A nanobody against YjcQ, substitution by substitution

A histidine on one of the helices of YjcQ, a protein from Lysinibacillus, is our landmark. Around it lie a second histidine, some leucines and several charged side chains, and facing it is a nanobody of 126 residues. Every structure and outcome here comes from computer prediction, and no binding has been measured.

The target: MNKETIEKRKDLRMHLLIHLYEHYFKNKDKARYLRMKTEDIIADSETELAYKYLVDKGFVKNQSTSSITTLIITVDGIDFLESHILN

The starting nanobody: QVQLVESGGGLVQAGDSLRLSCAASGRTSILSAMAWFRQAPGKEREFVAAIGSSDGSTYYADSVRGRFTISKDNAKNTVNLRMNSLKSEDTAIYYCAAARFGIRGLLRDPSFYVYWGQGTQVTVSS

Predicted complex (target, then binder):
């Protein structure tokens, strides 16, 4: 395991969380859930593991069927991003 | 840092072809996906086409499928959009965008892209 791989995994988790944050606040009149095809998440193990990490951490909630996964940032995820970026 | 510069826009007539280019500079090795979006006056920015850097997979909006072709020149870090059979509804500012990660389900979402060019105008007269 090298430093570049660890940094890339950390960067991916942060990028996905930031994307869900922006989705949450930019959808004025629509559901704040992001809808993805489940196959698009499980097709790449690094993506699947990154979302699982965020869910296990309590920063993201998900619901999955065999075809559709919905994802939403939690208040804890919002607080984490805002404190981390502002400091 | 990554900078994107579009070129190739202009005024053409319906039925004409046009080729847009997007040159990426800076730390381009961190990019895994590049895309074209467009924005017509009074409308929201919409997805046109995307290409994954690692696997070369291409994705198109239904409105341009069969008429537009996205391609990448890896040696020059350039992404091209060949636009054939242009219509008046293709009139827009075309933006190049890039993302660090190529996540298939998110390539059509403009909020997923971190780096953006300034845009190039394409005007198709009838």
């Amino acid at each position: 395991m090298n430093k570049e791989t660890i940094e890339k995994r950390k960067d991916l988790r942060m990028h996905l969380l930031i994307h869900l944050y922006e989705h949450y606040f930019k959808n004025k009149d629509k559901a704040r859930y992001l809808r993805m095809k489940t196959e698009d998440i499980i097709a790449d193990s690094e993506t699947e593991l990154a979302y699982k990490y965020l869910v296990d951490k309590g920063f993201v909630k998900n619901q999955s069927t065999s075809s559709i996964t919905t994802l939403i940032i939690t208040v804890d995820g919002i607080d984490f991003l805002e404190s981390h970026i502002l400091n | 840092q990554v900078q994107l510069v579009e070129s190739g826009g202009g005024l053409v007539q319906a039925g004409d072809s046009l080729r847009l280019s997007c040159a990426a500079s800076g730390r381009t090795s961190i990019l895994s996906a590049m895309a074209w979006f467009r924005q017509a006056p009074g409308k929201e920015r919409e997805f046109v086409a995307a290409i994954g850097s690692s696997d070369g997979s291409t994705y198109y909006a239904d409105s341009v499928r069969g008429r537009f072709t996205i391609s990448k020149d890896n040696a020059k870090n350039t992404v091209n959009l060949r636009m054939n059979s242009l219509k008046s509804e293709d009139t827009a500012i075309y933006y190049c965008a890039a993302a660090r990660f190529g996540i298939r389900g998110l390539l059509r979402d403009p909020s997923f892209y971190v780096y953006w060019g300034q845009g190039t105008q394409v005007t198709v007269s009838s």

Numbering runs sequentially along each chain, not by an antibody scheme. Our landmark is the target's His15, and the binder approaches it with CDR3. The binder's Phe101 lies against Lys8, Asp11, Leu12 and His15, and its Phe112 against His15 and His19. Its Arg100 and Arg104 form salt bridges with the target's Asp11 and Asp40. Substitutions are always in the binder, and each candidate is compared with the reference, the best design so far.

1. Ser54Asn + Ser111Gly ranks about level with the starting design, which remains the reference. Position 54, in CDR2, has no steady hold on the target with either side chain. Ser111 offers a hydrogen bond to the target's His19, whereas glycine only grazes His19 and Glu22. That bond appears to be dispensable.

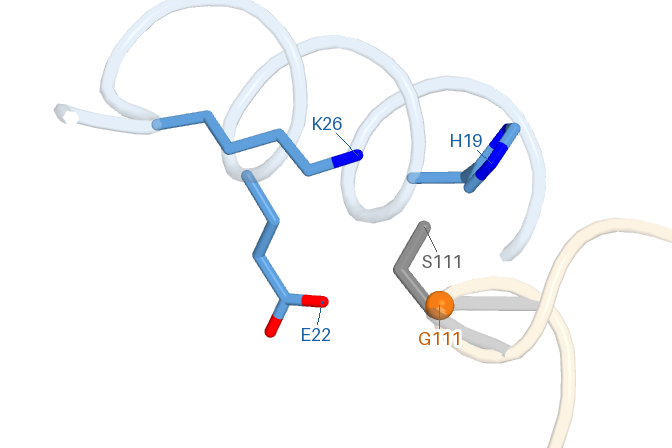
Ser111Gly beside the target's His19, Glu22 and Lys26, with the old side chain gray, the new one orange and target residues blue. Only one of the repeated predictions is pictured each time, with dashes for its possible hydrogen bonds; the discussion ignores those that don't recur across predictions.

2. Asp109Asn + Phe112His scores below the reference. Asn109 keeps the hydrogen bond to the target's His19, though without a charge. His112 hydrogen-bonds to His15 but gives up phenylalanine's contact with His19, and the binder's Ile103 leaves the target's Thr47. A smaller, polar ring may cover the histidines less well, but either substitution could be responsible.

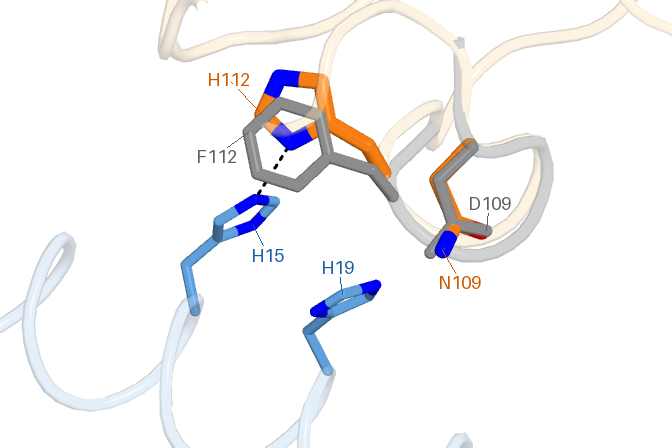
Phe112His and Asp109Asn with the target's His15 and His19.

3. Ile103Thr + Ser111Gly makes no appreciable difference, so the reference stands. Isoleucine in this CDR3 position reaches the target's Leu16 and Thr47, while the shorter threonine keeps only Thr47. Gly111 again forgoes the bond to His19. Neither lost contact seems essential.

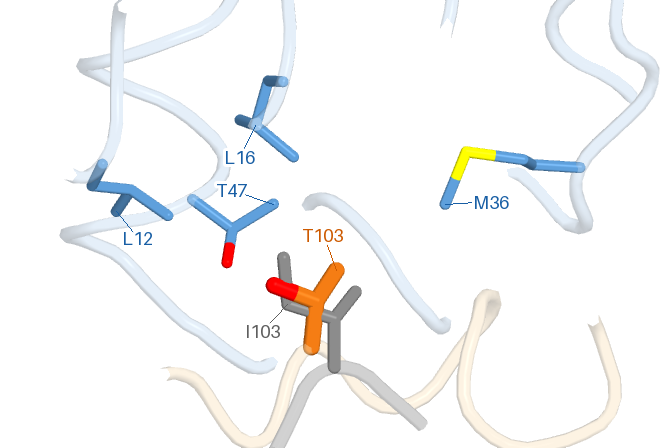
Ile103Thr among the target's Leu12, Leu16, Met36 and Thr47.

4. Phe101Gly + Phe112Val ranks far worse. Both aromatic rings that meet the target's His15 are gone, and glycine leaves nothing to fill the space beside Lys8, Asp11 and Leu12. The prediction cannot place this binder reliably, so we have no new contacts to read. Losing so much nonpolar surface is a plausible cause.

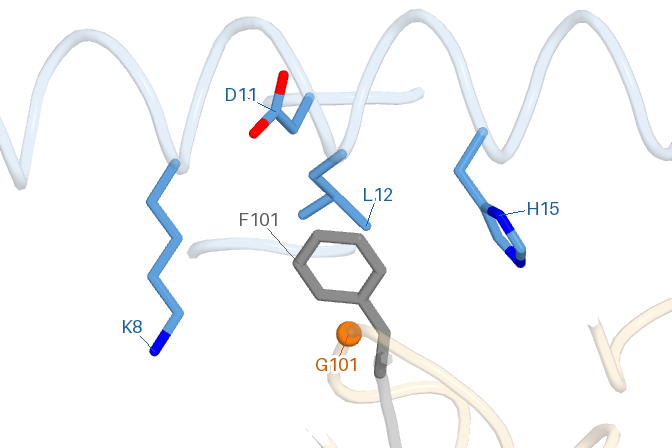
Phe101Gly laid onto the reference pose, with the target's Lys8, Asp11, Leu12 and His15.

5. Phe101Tyr + Phe112Gly also falls far below the reference, with no dependable binding pose. Position 101 keeps its ring and gains a hydroxyl, while position 112 loses the side chain that covers the target's His15 and His19. We cannot tell how much each change costs.

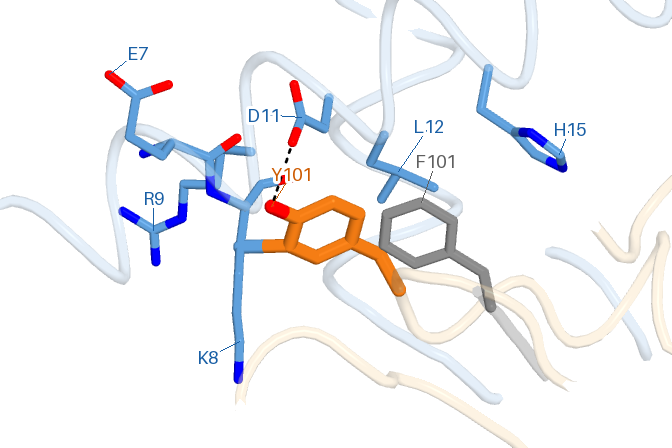
Phe101Tyr near the target's Lys8, Asp11, Leu12 and His15.

6. Phe101Ile + Asp109Arg + Ser111Pro is predicted to be very harmful, and the binder's placement is again uncertain. A branched chain replaces the flat ring at 101. Both side chains that hydrogen-bond to the target's His19 change too, one reversing its charge and the other becoming a proline that restricts the backbone. Any of these could unsettle CDR3.

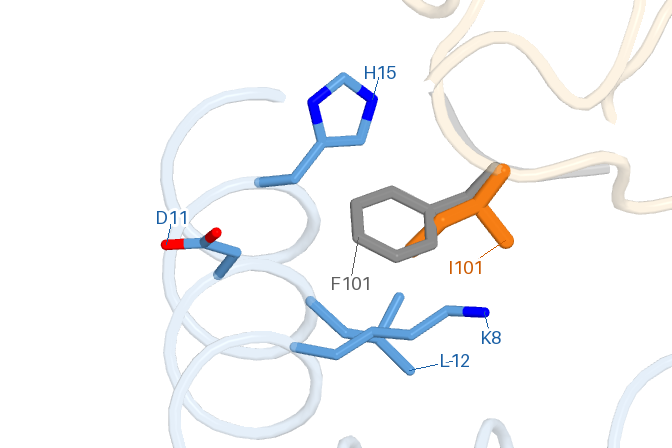
Phe101Ile overlaid on the reference pose beside the target's Lys8, Asp11, Leu12 and His15.

7. Gly102Phe + Gly105Ala + Ser111Gly ranks better and becomes the reference. Gly105 hardly reaches the target's Met36 and Asp40, but alanine's methyl group settles against both. Phe102 merely brushes Asp44, where glycine had no steady contact, and Gly111 skims His19. The binder's Arg100 and Phe101 lose some contact with Asp11 and Lys8, respectively, and Phe112 loses its backbone bond to His15. Filling the gap at 105 is an attractive explanation, though replacing glycines at 102 and 105 may also steady the loop.

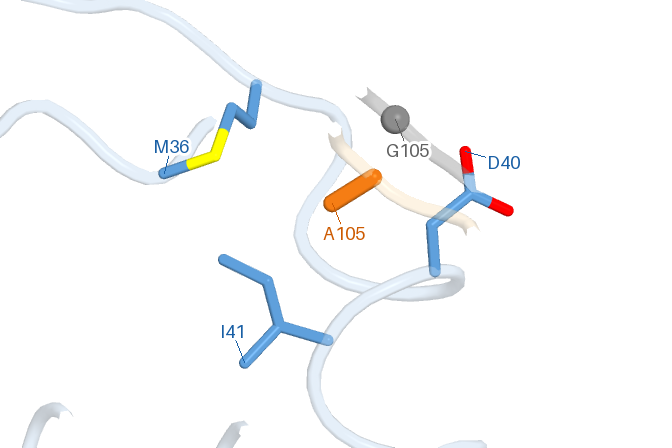
Gly105Ala with the target's Met36, Asp40 and Ile41.

8. Arg100Tyr + Leu106Ser scores far below this new reference, and no trustworthy pose emerges. Arg100 supplies a salt bridge to the target's Asp11, which neutral tyrosine cannot make. Leu106 nestles among His19, Leu34 and Met36, a largely nonpolar patch that a small, polar serine seems ill suited to fill. The two losses cannot be separated.

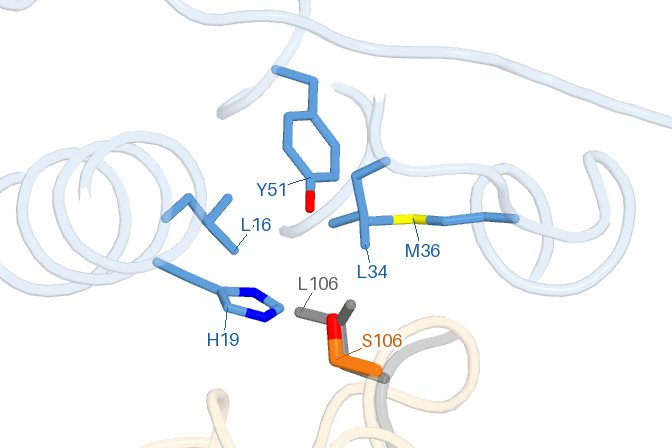
Leu106Ser among the target's Leu16, His19, Leu34, Met36 and Tyr51.

9. Ile103Thr + Val114Glu is predicted to be helpful, and we carry both forward. Threonine gives up the target's Leu16 but adds a hydrogen bond to Thr47. Glu114, in CDR3, rests against His15, which valine only grazed. The binder's Phe101 regains Lys8, and backbone bonds form from its Arg104 to Asp44 and its Phe112 to His15. Since Ile103Thr accompanied no gain in candidate 3, Glu114 may matter more, but the background differs.

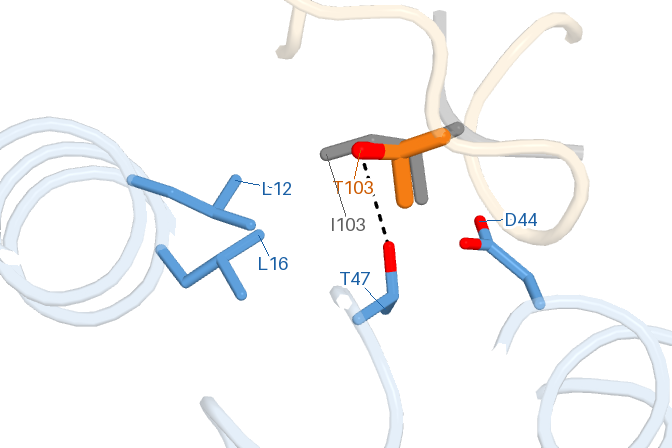
Ile103Thr with the target's Leu12, Leu16, Asp44 and Thr47.

10. Phe101Tyr + Glu114Leu ranks far worse. Tyrosine still meets the target's Asp11, Leu12 and His15, but not Lys8. Leucine stays against His15, while the binder's Phe112 loses its backbone bond there. These modest contact changes do not fully explain so large a drop. The added hydroxyl may fit poorly, or His15 may prefer an acidic neighbor.

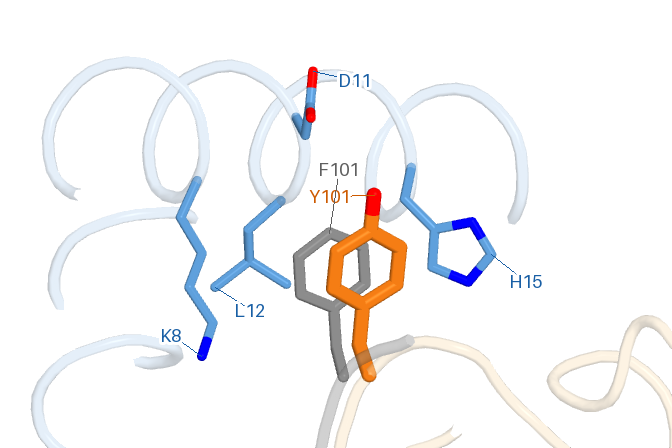
Phe101Tyr against the target's Lys8, Asp11, Leu12 and His15.

11. With Phe101Ile + Leu106Ile + Asp109Glu, the candidate scores below the reference. Ile101 keeps the target's Asp11 and Leu12 but misses Lys8 and His15. Ile106 trades Met36 for His15 and Leu16, and Glu109 touches His19 without the hydrogen bond. Neighboring contacts rearrange: the binder's Arg104 gains a salt bridge to Glu39 but loses its bond to Asp44, and Ala105 exchanges Met36 for Tyr51. Even conservative swaps apparently disturb the fit.

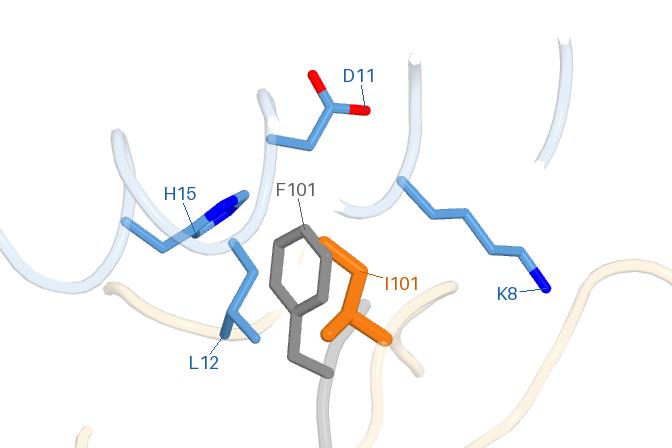
Phe101Ile facing the target's Lys8, Asp11, Leu12 and His15.

12. Ser32Asp + Ala33Leu ranks better, giving us a new reference. These positions are in CDR1. Serine just reaches the target's Lys8, whereas aspartate forms a salt bridge with it. Leu33, like alanine, has no steady target contact. In CDR3, Phe112 gains the target's Leu16 and Thr103 loosens from Thr47. The charge pair is the likeliest explanation, although Leu33 could help indirectly.

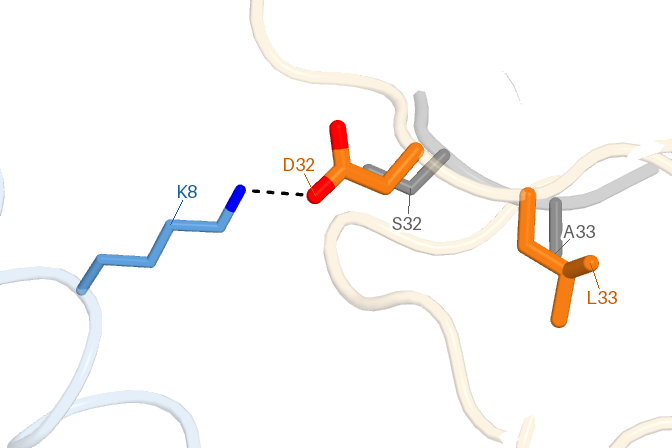
Ser32Asp and Ala33Leu with the target's Lys8.

13. Thr103Arg + Asp109Ser + Phe112Tyr is predicted to be harmful. Arginine reaches the target's Leu12 and Thr47 and makes a salt bridge with Asp44, which threonine only brushed. However, Ser109 drops the hydrogen bond to His19, and Tyr112 keeps His15 but loses Leu16. The binder's Asp32 and Arg100 lose their salt bridges, and Phe101 leaves Lys8. The new charge pair seemingly cannot make up for these losses.

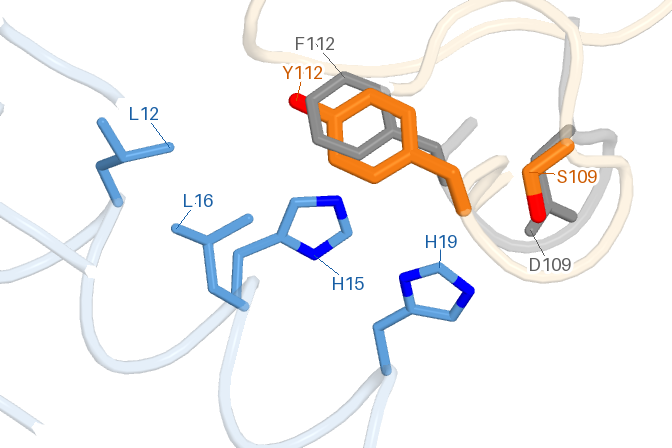
Phe112Tyr and Asp109Ser near the target's Leu12, His15, Leu16 and His19.

14. Arg104Gly + Phe112His lands far below the reference. Glycine forfeits both the salt bridge to the target's Asp40 and the backbone bond to Asp44. His112 adds a hydrogen bond to His15 but loses Leu16, while the binder's Thr103 returns to Thr47. As in candidate 2, histidine appears to trade away nonpolar contact, though the missing arginine could explain much of the drop.

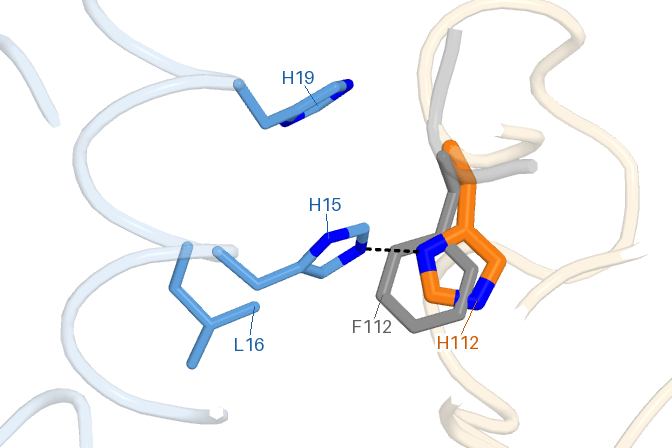
Phe112His beside the target's His15, Leu16 and His19.

15. Phe101Ile + Gly111Tyr ranks far worse. Isoleucine again misses the target's Lys8 and His15, and bulky Tyr111 only skims Glu22. The binder's Thr103 and Arg104 gain contacts, but Ala105 leaves Asp40, Leu106 leaves Met36, and Asp109 loses its bond to His19. Either substitution could be shifting the loop.

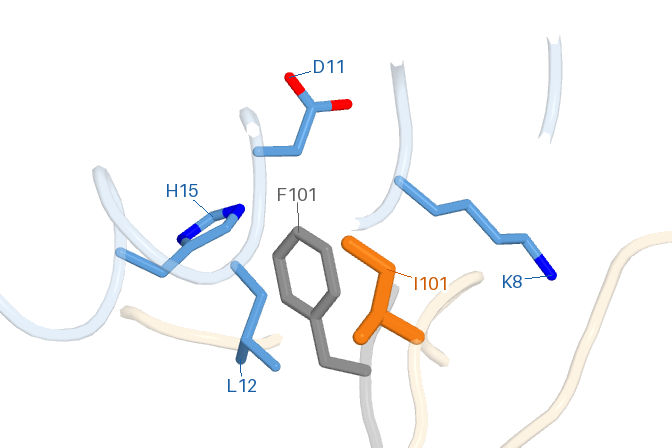
Phe101Ile amid the target's Lys8, Asp11, Leu12 and His15.

16. Asp32Gly + Thr103Ser + Arg104Tyr scores below the reference. Gly32 abandons the salt bridge to the target's Lys8. Tyr104 still lies against Asp40 and keeps the backbone bond to Asp44, but cannot pair charges. Ser103 gains a hydrogen bond to Thr47 and the binder's Ala105 reaches Ile41, while Leu106 loses His19. The missing salt bridges probably outweigh the gains.

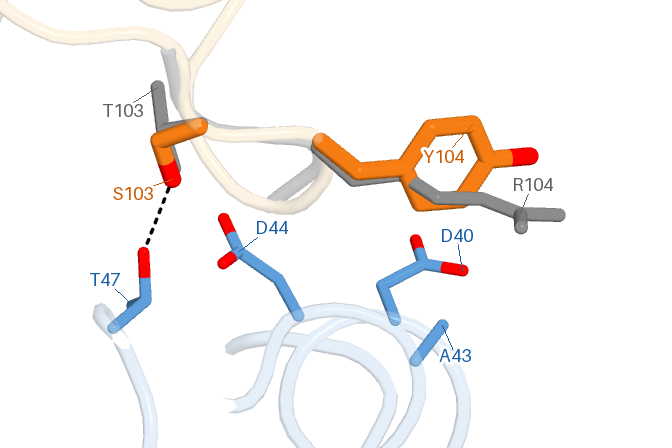
Arg104Tyr and Thr103Ser with the target's Asp40, Ala43, Asp44 and Thr47.

The best design is therefore candidate 12, carrying Ser32Asp + Ala33Leu + Gly102Phe + Ile103Thr + Gly105Ala + Ser111Gly + Val114Glu. It ranks far better than the start, and its interface is predicted with confidence.

The final sequence: QVQLVESGGGLVQAGDSLRLSCAASGRTSILDLMAWFRQAPGKEREFVAAIGSSDGSTYYADSVRGRFTISKDNAKNTVNLRMNSLKSEDTAIYYCAAARFFTRALLRDPGFYEYWGQGTQVTVSS

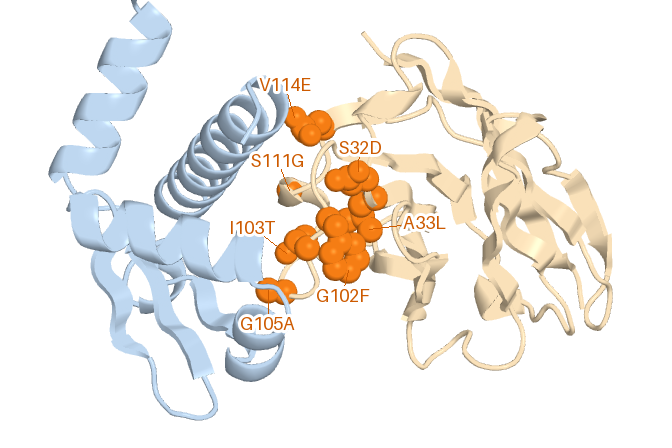
The final complex, with the target pale blue, the binder pale orange and side chains that differ from the start as orange spheres.

So what does this target want? Because the substitutions come in groups, individual preferences remain inferences. At the center, the predictions favor phenylalanine at binder positions 101 and 112, both against the target's His15, with the first also covering Lys8, Asp11 and Leu12 and the second reaching Leu16. Beside them, they favor leucine at 106 for His19 and Met36, and a small alanine at 105 for Met36 and Asp40.

Around that core, they favor complementary polar groups: the binder's Asp32 for Lys8, Arg100 for Asp11, Arg104 for Asp40, Asp109 for His19 and Glu114 beside His15. Position 103 accepts isoleucine or threonine, and 111 serine or glycine. The changes to avoid are shrinking the nonpolar core, removing those charge pairs and replacing either central phenylalanine: every candidate that does so ranks worse, even when the newcomer is another aromatic ring.